An arginine on one helix of the Trp operon repressor offers a binder both a positive charge to pair with and a long side chain to lean on. The repressor is the target here, and the binder is an 86-residue miniprotein with two helices.

Target sequence: MTTDPYQSLVKHLTNCTDSTDIEKLLSALLTDKEQHDIANRIRIFDLLDRGITQRDISEQLGVGIATVSRGAKAKQSHDVSALLATHRDHS

Starting binder: LRNLSRRQRRELKRDLKLLKAILKDWIADLEDDAAYIRRRYGHSRDRRIRRDAERIIDEIEDEIDSDYDIMMVFSLIIMELERLES

The two are predicted to dock like this:
């Protein structure tokens, strides 16, 4: 009896019990690049919230200024305060 | 997910929905950038400029595909969190 891979994924996700289980699942589903990109976007929000200039953020993170500018637009359009509180508690 | 507390599930769902909304806007900006580069430089008489424009557009489109993949994974997790709430 072979469980359908999609149903195995759904069962595994349902059974995740803590952040370590969720981290392992995300690492299996997302590429290293995708994980890095999400992490960098959160870092951009954090540095913008602290008043760091877009130029300095670009230099500190090694990302293009266009990426930082997109982050600034996103922060203006969305309330990221709860997300940043979670990040700062775990970083 | 079932064994997380109700608070943990709510916070995870909130954060994932926020990240999805941000990704959607991010993708729209990338699509606008690719369209601008294609209009401005895609038909340049200079072969090097055309080649550079094509390379940059390809990089943007790769990022768009990556962001859609991330949104799909987040959607799966959100759907499961919502199933567990009912």
């Amino acid at each position: 009896m072979t469980t359908d891979p999609y149903q195995s994924l759904v069962k595994h996700l349902t059974n995740c019990t803590d952040s370590t289980d969720i981290e392992k699942l995300l690492s299996a589903l997302l590429t290293d690049k995708e994980q890095h990109d999400i992490a960098n976007r959160i870092r951009i929000f954090d540095l913008l919230d602290r008043g760091i200039t877009q130029r300095d953020i670009s230099e500190q993170l090694g990302v293009g200024i266009a990426t930082v500018s997109r982050g600034a637009k996103a922060k203006q359009s969305h309330d990221v305060s709860a997300l940043l509180a979670t990040h700062r508690d775990h970083s | 997910l079932r064994n997380l507390s109700r608070r943990q599930r709510r916070e995870l769902k909130r954060d994932l929905k926020l990240l999805k909304a941000i990704l959607k806007d991010w993708i729209a900006d990338l699509e606008d950038d690719a369209a601008y580069i294609r209009r401005r430089y895609g038909h340049s008489r200079d072969r090097r400029i055309r080649r550079d424009a094509e390379r940059i557009i390809d990089e943007i489109e790769d990022e768009i595909d990556s962001d859609y993949d991330i949104m799909m994974v987040f959607s799966l997790i959100i759907m499961e969190l919502e199933r567990l709430e009912s």

Every structure and binding effect described here is computed rather than measured. Mutations always belong to the binder, and each variant is built on, and compared with, the best design so far.

## Variant 1

Problem: Suppose R2S, D15A and I22S were present. Would predicted binding be poorer?

Solution: Yes, much poorer. No reliable complex emerges. Originally, the binder's Arg2 hydrogen-bonds backbone to backbone with target Thr14, Asp15 rests on target Leu83, and Ile22 meets target Phe45 and His78. Small, polar serine probably suits that aromatic patch badly, though any of the mutations could contribute.

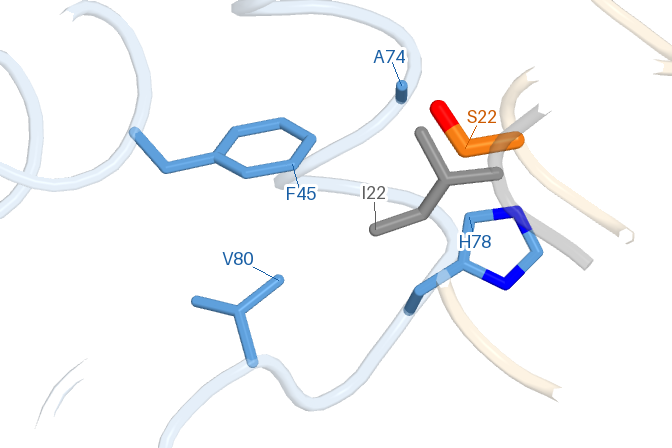
I22S beside target Phe45 and His78, with the old side chain gray, the new one orange and target residues blue. Each close-up shows one of several predicted models, with close polar atoms joined by dashes; the discussion ignores those that don't recur across predictions.

## Variant 2

Problem: Are R2V, D15S and L18F predicted to harm or help the complex?

Solution: Neither; they are roughly neutral and are not kept. Val2 trades a backbone hydrogen bond for side-chain contact with target Thr14. Phe18 keeps target His78 and Val80 and adds Asp79, while binder positions 15, 18 and 19 leave target Leu83. Gains elsewhere, including a salt bridge from binder Asp29 to target Arg70, may compensate.

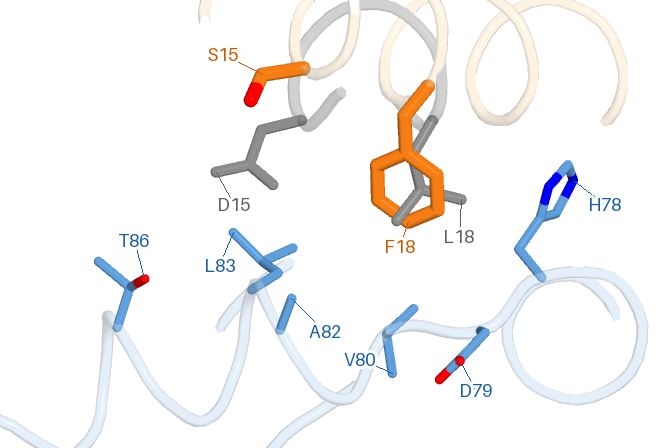
L18F and D15S near target His78, Asp79, Val80 and Leu83.

## Variant 3

Problem: Do N3G, A21G and I77F leave predicted binding better or worse?

Solution: Better, and all are carried forward. On the binder's second helix, Ile77 lay against target Leu13; Phe77 also reaches target Ile22, Leu25 and Leu26. Gly3 loosens contact with target Thr17, and Gly21, like alanine, only grazes target His78. Fuller coverage of a hydrophobic patch by the ring is the likeliest explanation.

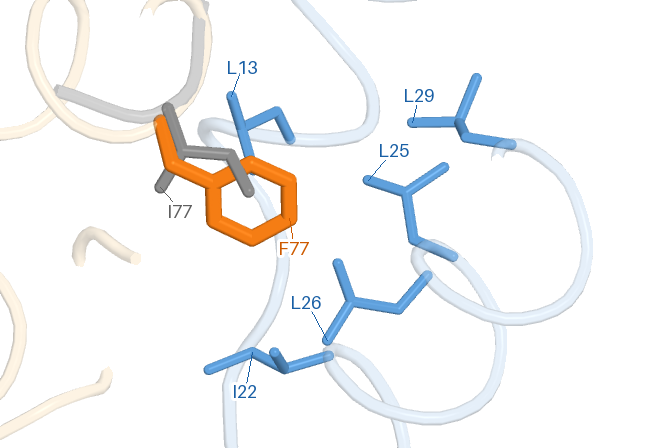
I77F among target Leu13, Ile22, Leu25 and Leu26.

## Variant 4

Problem: If L18K, L30D and L76R were the only differences, would predicted binding remain the same?

Solution: No, it would fall sharply. The binder finds no dependable placement. Leu18 had nestled against target His78, Asp79, Val80 and Leu83, Leu30 against target Arg70, and Leu76 against target Tyr6, Leu9 and Leu13. Burying charges on largely nonpolar surfaces is probably costly.

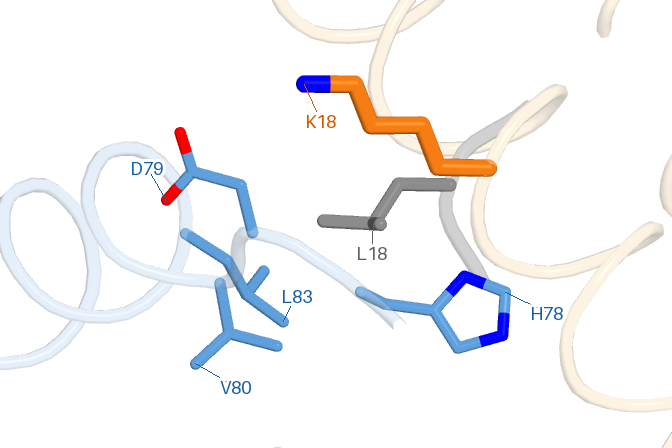
L18K laid onto the earlier design's pose, near target His78, Val80 and Leu83.

## Variant 5

Problem: Is the L4V, I70N, F74L variant predicted to bind less well?

Solution: Yes, far less well, and its position becomes uncertain. Binder Leu4 had touched target Ile22, while Ile70 and Phe74 both covered target Ile38, with Ile70 also meeting target Glu34. Shrinking these side chains and making one polar plausibly strips away hydrophobic contact.

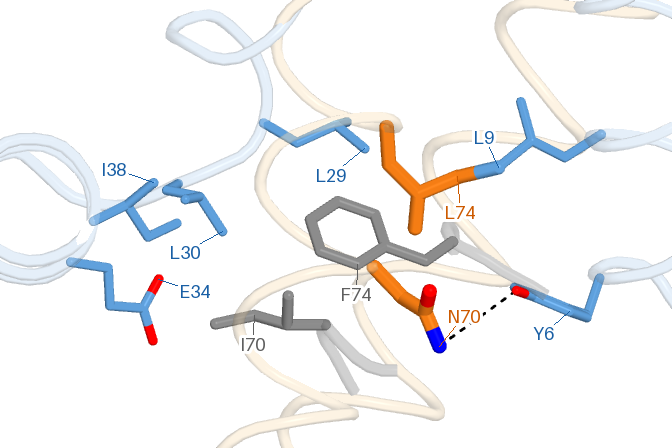
I70N and F74L near target Leu30, Glu34 and Ile38.

## Variant 6

Problem: Would R2S and L23A hurt the binder's predicted grip?

Solution: No, they would improve it greatly, and both are kept. In the binder's opening loop, Ser2 retains the backbone hydrogen bond with target Thr14 and adds another to that residue's backbone. Ala23, like leucine, merely brushes target Arg41. The added bond may steady the loop, despite losses elsewhere such as binder Glu63's salt bridge to target Arg41. Neither mutation is isolated, but the result suggests R2S was not the trouble in variant 1.

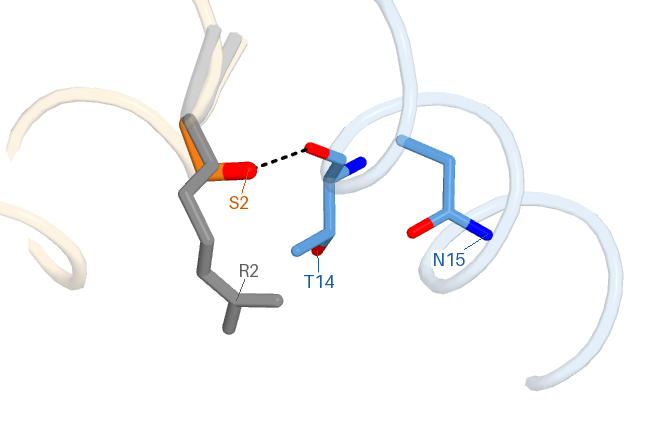
R2S beside target Thr14 and Asn15.

## Variant 7

Problem: Suppose D15L, L19F and I70N were present. Would the model show a poorer binder?

Solution: Yes, a much poorer one. Leu15 and Phe19 stay on target Leu83, and Phe19 extends to target Ile38 and Ile42. Asn70, however, scarcely reaches target Glu34 and Ile38, which isoleucine covered. Together with variant 5, this suggests position 70 needs a nonpolar side chain.

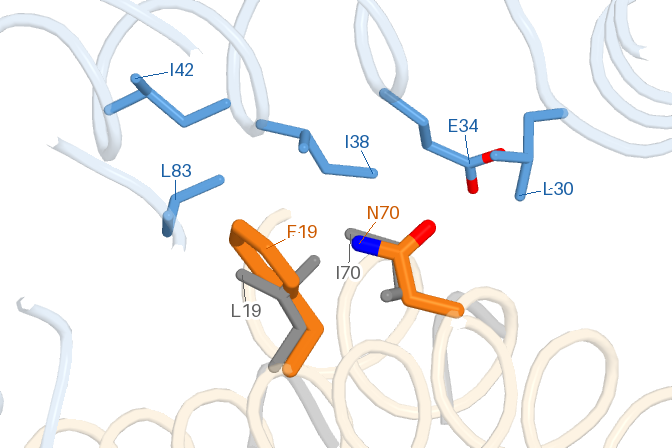
L19F and I70N near target Glu34, Ile38, Ile42 and Leu83.

## Variant 8

Problem: Are W26F, L30A and S66A harmful or helpful to the modelled complex?

Solution: Helpful, so they join the best design so far. Phe26, on the first helix, keeps tryptophan's contacts with target Arg41, Arg70 and Gly71. Ala30 largely withdraws from target Arg70, and Ala66 gives up a hydrogen bond to target Glu34. Binder Glu63 gains a salt bridge to target Lys33, but the contacts do not clearly explain the improvement.

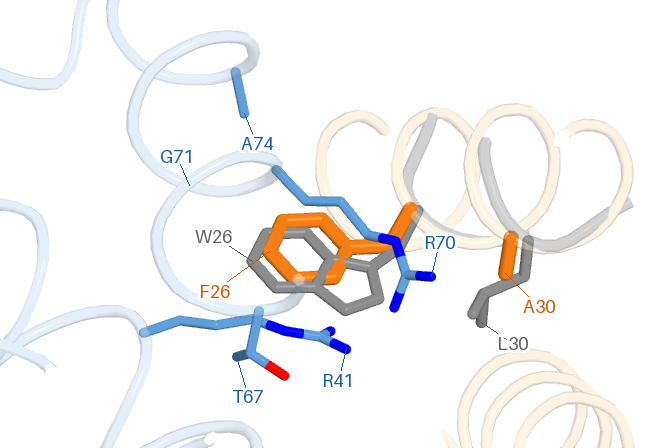
W26F and L30A near target Arg41, Arg70 and Gly71.

## Variant 9

Problem: Do F26Y, L76M and R83Q make expected binding better or worse?

Solution: Worse. Tyr26 preserves the ring's contacts and adds hydrogen bonds to the backbone of target Thr67 and Gly71. Met76 holds target Leu9 but loses Tyr6 and Leu13, and Gln83 drops a faint contact with target Thr14. Thinner hydrophobic coverage, plus the loss of binder Glu63's bridge to target Lys33, may outweigh the new bonds.

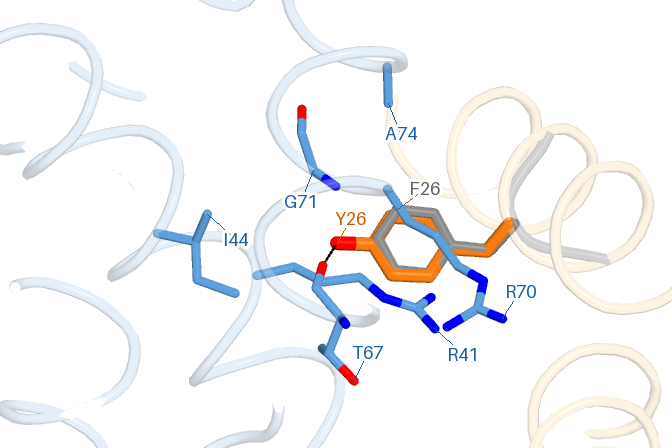
F26Y near target Arg41, Thr67, Arg70 and Gly71.

## Variant 10

Problem: With only L18N and V73Y changed, would computed binding stay the same?

Solution: No, it would drop steeply. Asn18 hydrogen-bonds to the backbone of target Asp79 but abandons target His78 and Val80. Tyr73 keeps valine's partners, target Leu29 and Leu30, and adds Leu9. A polar bond may be poor payment for leucine's snug fit, although tyrosine's bulk could also matter.

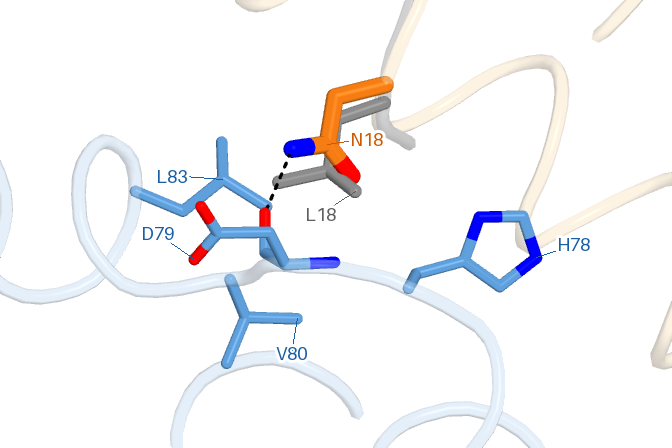
L18N near target His78, Asp79, Val80 and Leu83.

## Variant 11

Problem: Does the L18F, F77A variant bind less well in the prediction?

Solution: Yes, by a wide margin. Phe18 retains leucine's contacts and adds target Phe45 and Asp79. Ala77 loses target Leu25 and Leu26 and hardly reaches Leu13. Since L18F appeared in neutral variant 2, the emptied space at position 77 is the stronger suspect.

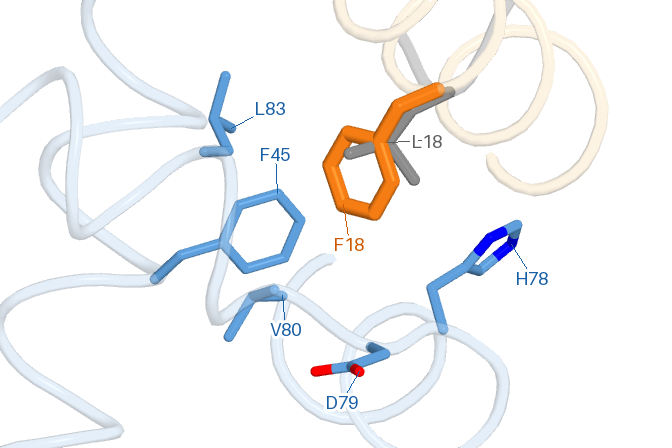
L18F near target Phe45, His78, Val80 and Leu83.

## Variant 12

Problem: Would L1I, F26V and D69E hurt the modelled grip?

Solution: Yes, they would weaken it severely. Ile1 preserves the backbone hydrogen bonds to target Leu13, Thr14 and Cys16, and Glu69, like aspartate, sits near the like-charged target Glu34. Val26 still meets target Arg41 and Arg70 but loses Gly71. Valine may be too short to fill the space a ring occupied.

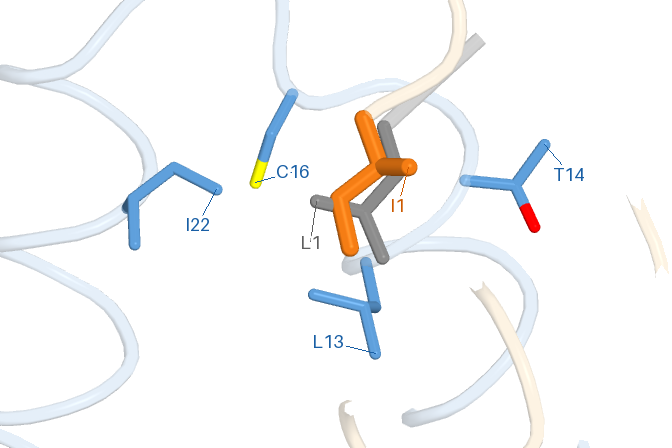
L1I beside target Leu13, Thr14, Cys16 and Ile22.

## Variant 13

Problem: Suppose F26E, L76F and F77W were present. Would the binder be expected to bind more poorly?

Solution: Yes, far more poorly, with no trustworthy arrangement of the complex. Glutamate could in principle pair with target Arg41 or Arg70, but it removes the ring lying against them. Larger side chains at binder positions 76 and 77 may also crowd the patch around target Leu13.

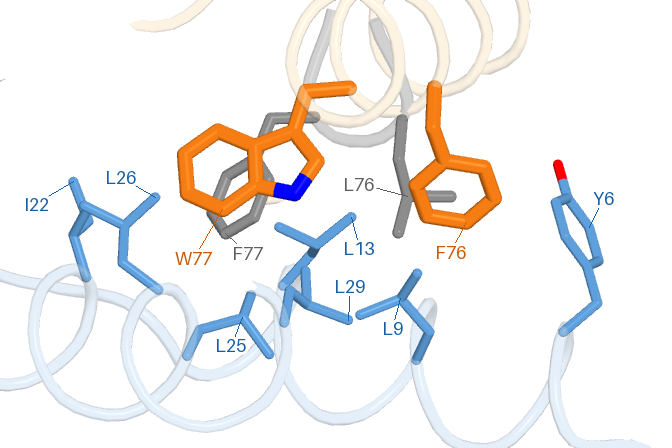
F77W and L76F near target Tyr6, Leu9, Leu13, Leu25 and Leu26.

## Variant 14

Problem: Are D15N, I70L and E80L predicted to be harmful or helpful?

Solution: Very harmful. Asn15 slips almost clear of target Leu83, while Leu70 keeps target Glu34 and Ile38 and adds Leu30. Leu80 stays on target Leu13 but cannot make glutamate's hydrogen bond to target Thr14. Losing that bond, along with binder Glu63's bridge to target Lys33, may account for the decline.

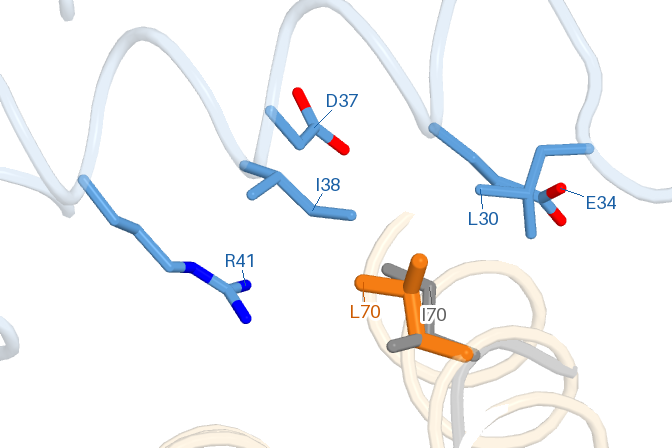
I70L near target Leu30, Glu34 and Ile38.

## Variant 15

Problem: Do D33I, V73L and F74Y leave computed binding better or worse?

Solution: Much worse, and the binder cannot be placed reliably. Isoleucine cannot reproduce binder Asp33's salt bridge to target Arg70. Leu73 adds bulk where valine met target Leu29 and Leu30, and Tyr74 adds a hydroxyl to the ring that covered target Ile38. Any of these could be responsible.

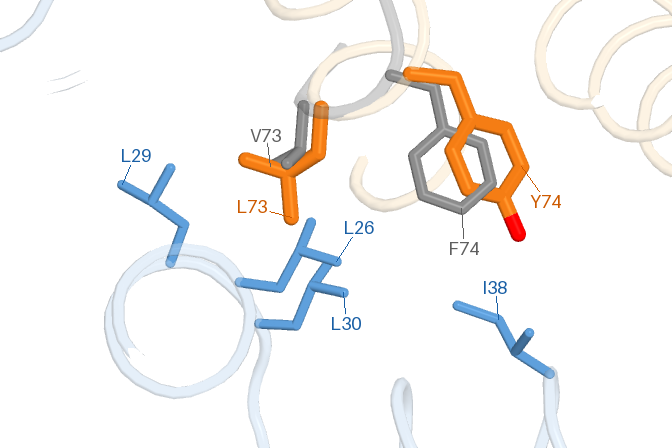
V73L and F74Y laid onto the earlier design's pose, near target Leu29, Leu30 and Ile38.

## Variant 16

Problem: If I22E, D33H and F74I were the only differences, would predicted binding hold?

Solution: No, it would decrease greatly, leaving no convincing complex. Glu22 brings a charge to where isoleucine met target Phe45, Ala74 and His78. His33 removes the negative partner of target Arg70, and Ile74 removes a ring from target Ile38. As in variant 1, polarity at binder position 22 is a plausible contributor.

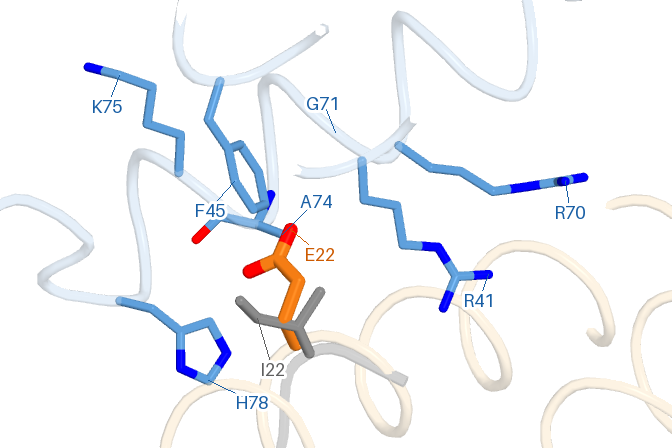
I22E laid onto the earlier design's pose, near target Phe45, Ala74 and His78.

## The resulting design

Variant 8 is the best overall, with a confidently modelled interface and far better predicted binding than the start. It carries R2S, N3G, A21G, L23A, W26F, L30A, S66A and I77F.

Final binder: LSGLSRRQRRELKRDLKLLKGIAKDFIADAEDDAAYIRRRYGHSRDRRIRRDAERIIDEIEDEIDADYDIMMVFSLFIMELERLES

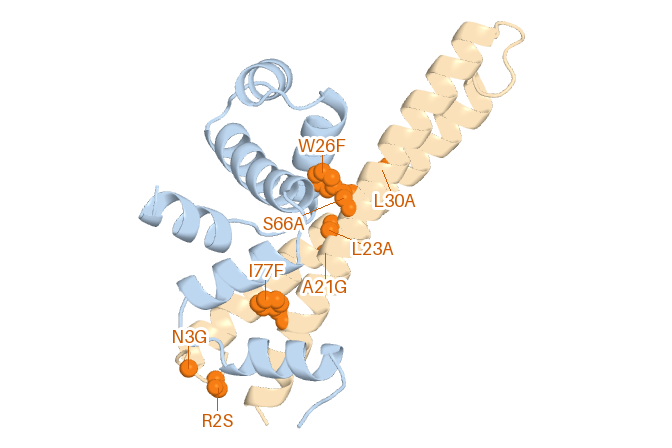
The final complex, with the target pale blue, the binder pale orange and side chains that differ from the start as orange spheres.

## What the target wants

Because mutations came in groups, preferences at single positions are inferences. On the binder's first helix, the predictions favor nonpolar residues at 18 and 22 against target Phe45, His78 and Val80, phenylalanine at 26 against target Arg41, Arg70 and Gly71, and aspartate at 33 for target Arg70.

On the second helix, they favor Ile70 and Phe74 over target Ile38, Val73 against target Leu29 and Leu30, and Leu76 and Phe77 around target Leu13. Binder Ser2 and Glu80 supply hydrogen bonds to target Thr14.

The predictions disfavor polar or charged residues on the hydrophobic patches, small replacements for the rings at binder positions 26 and 77, and new hydrogen bonds bought at the expense of close nonpolar contact.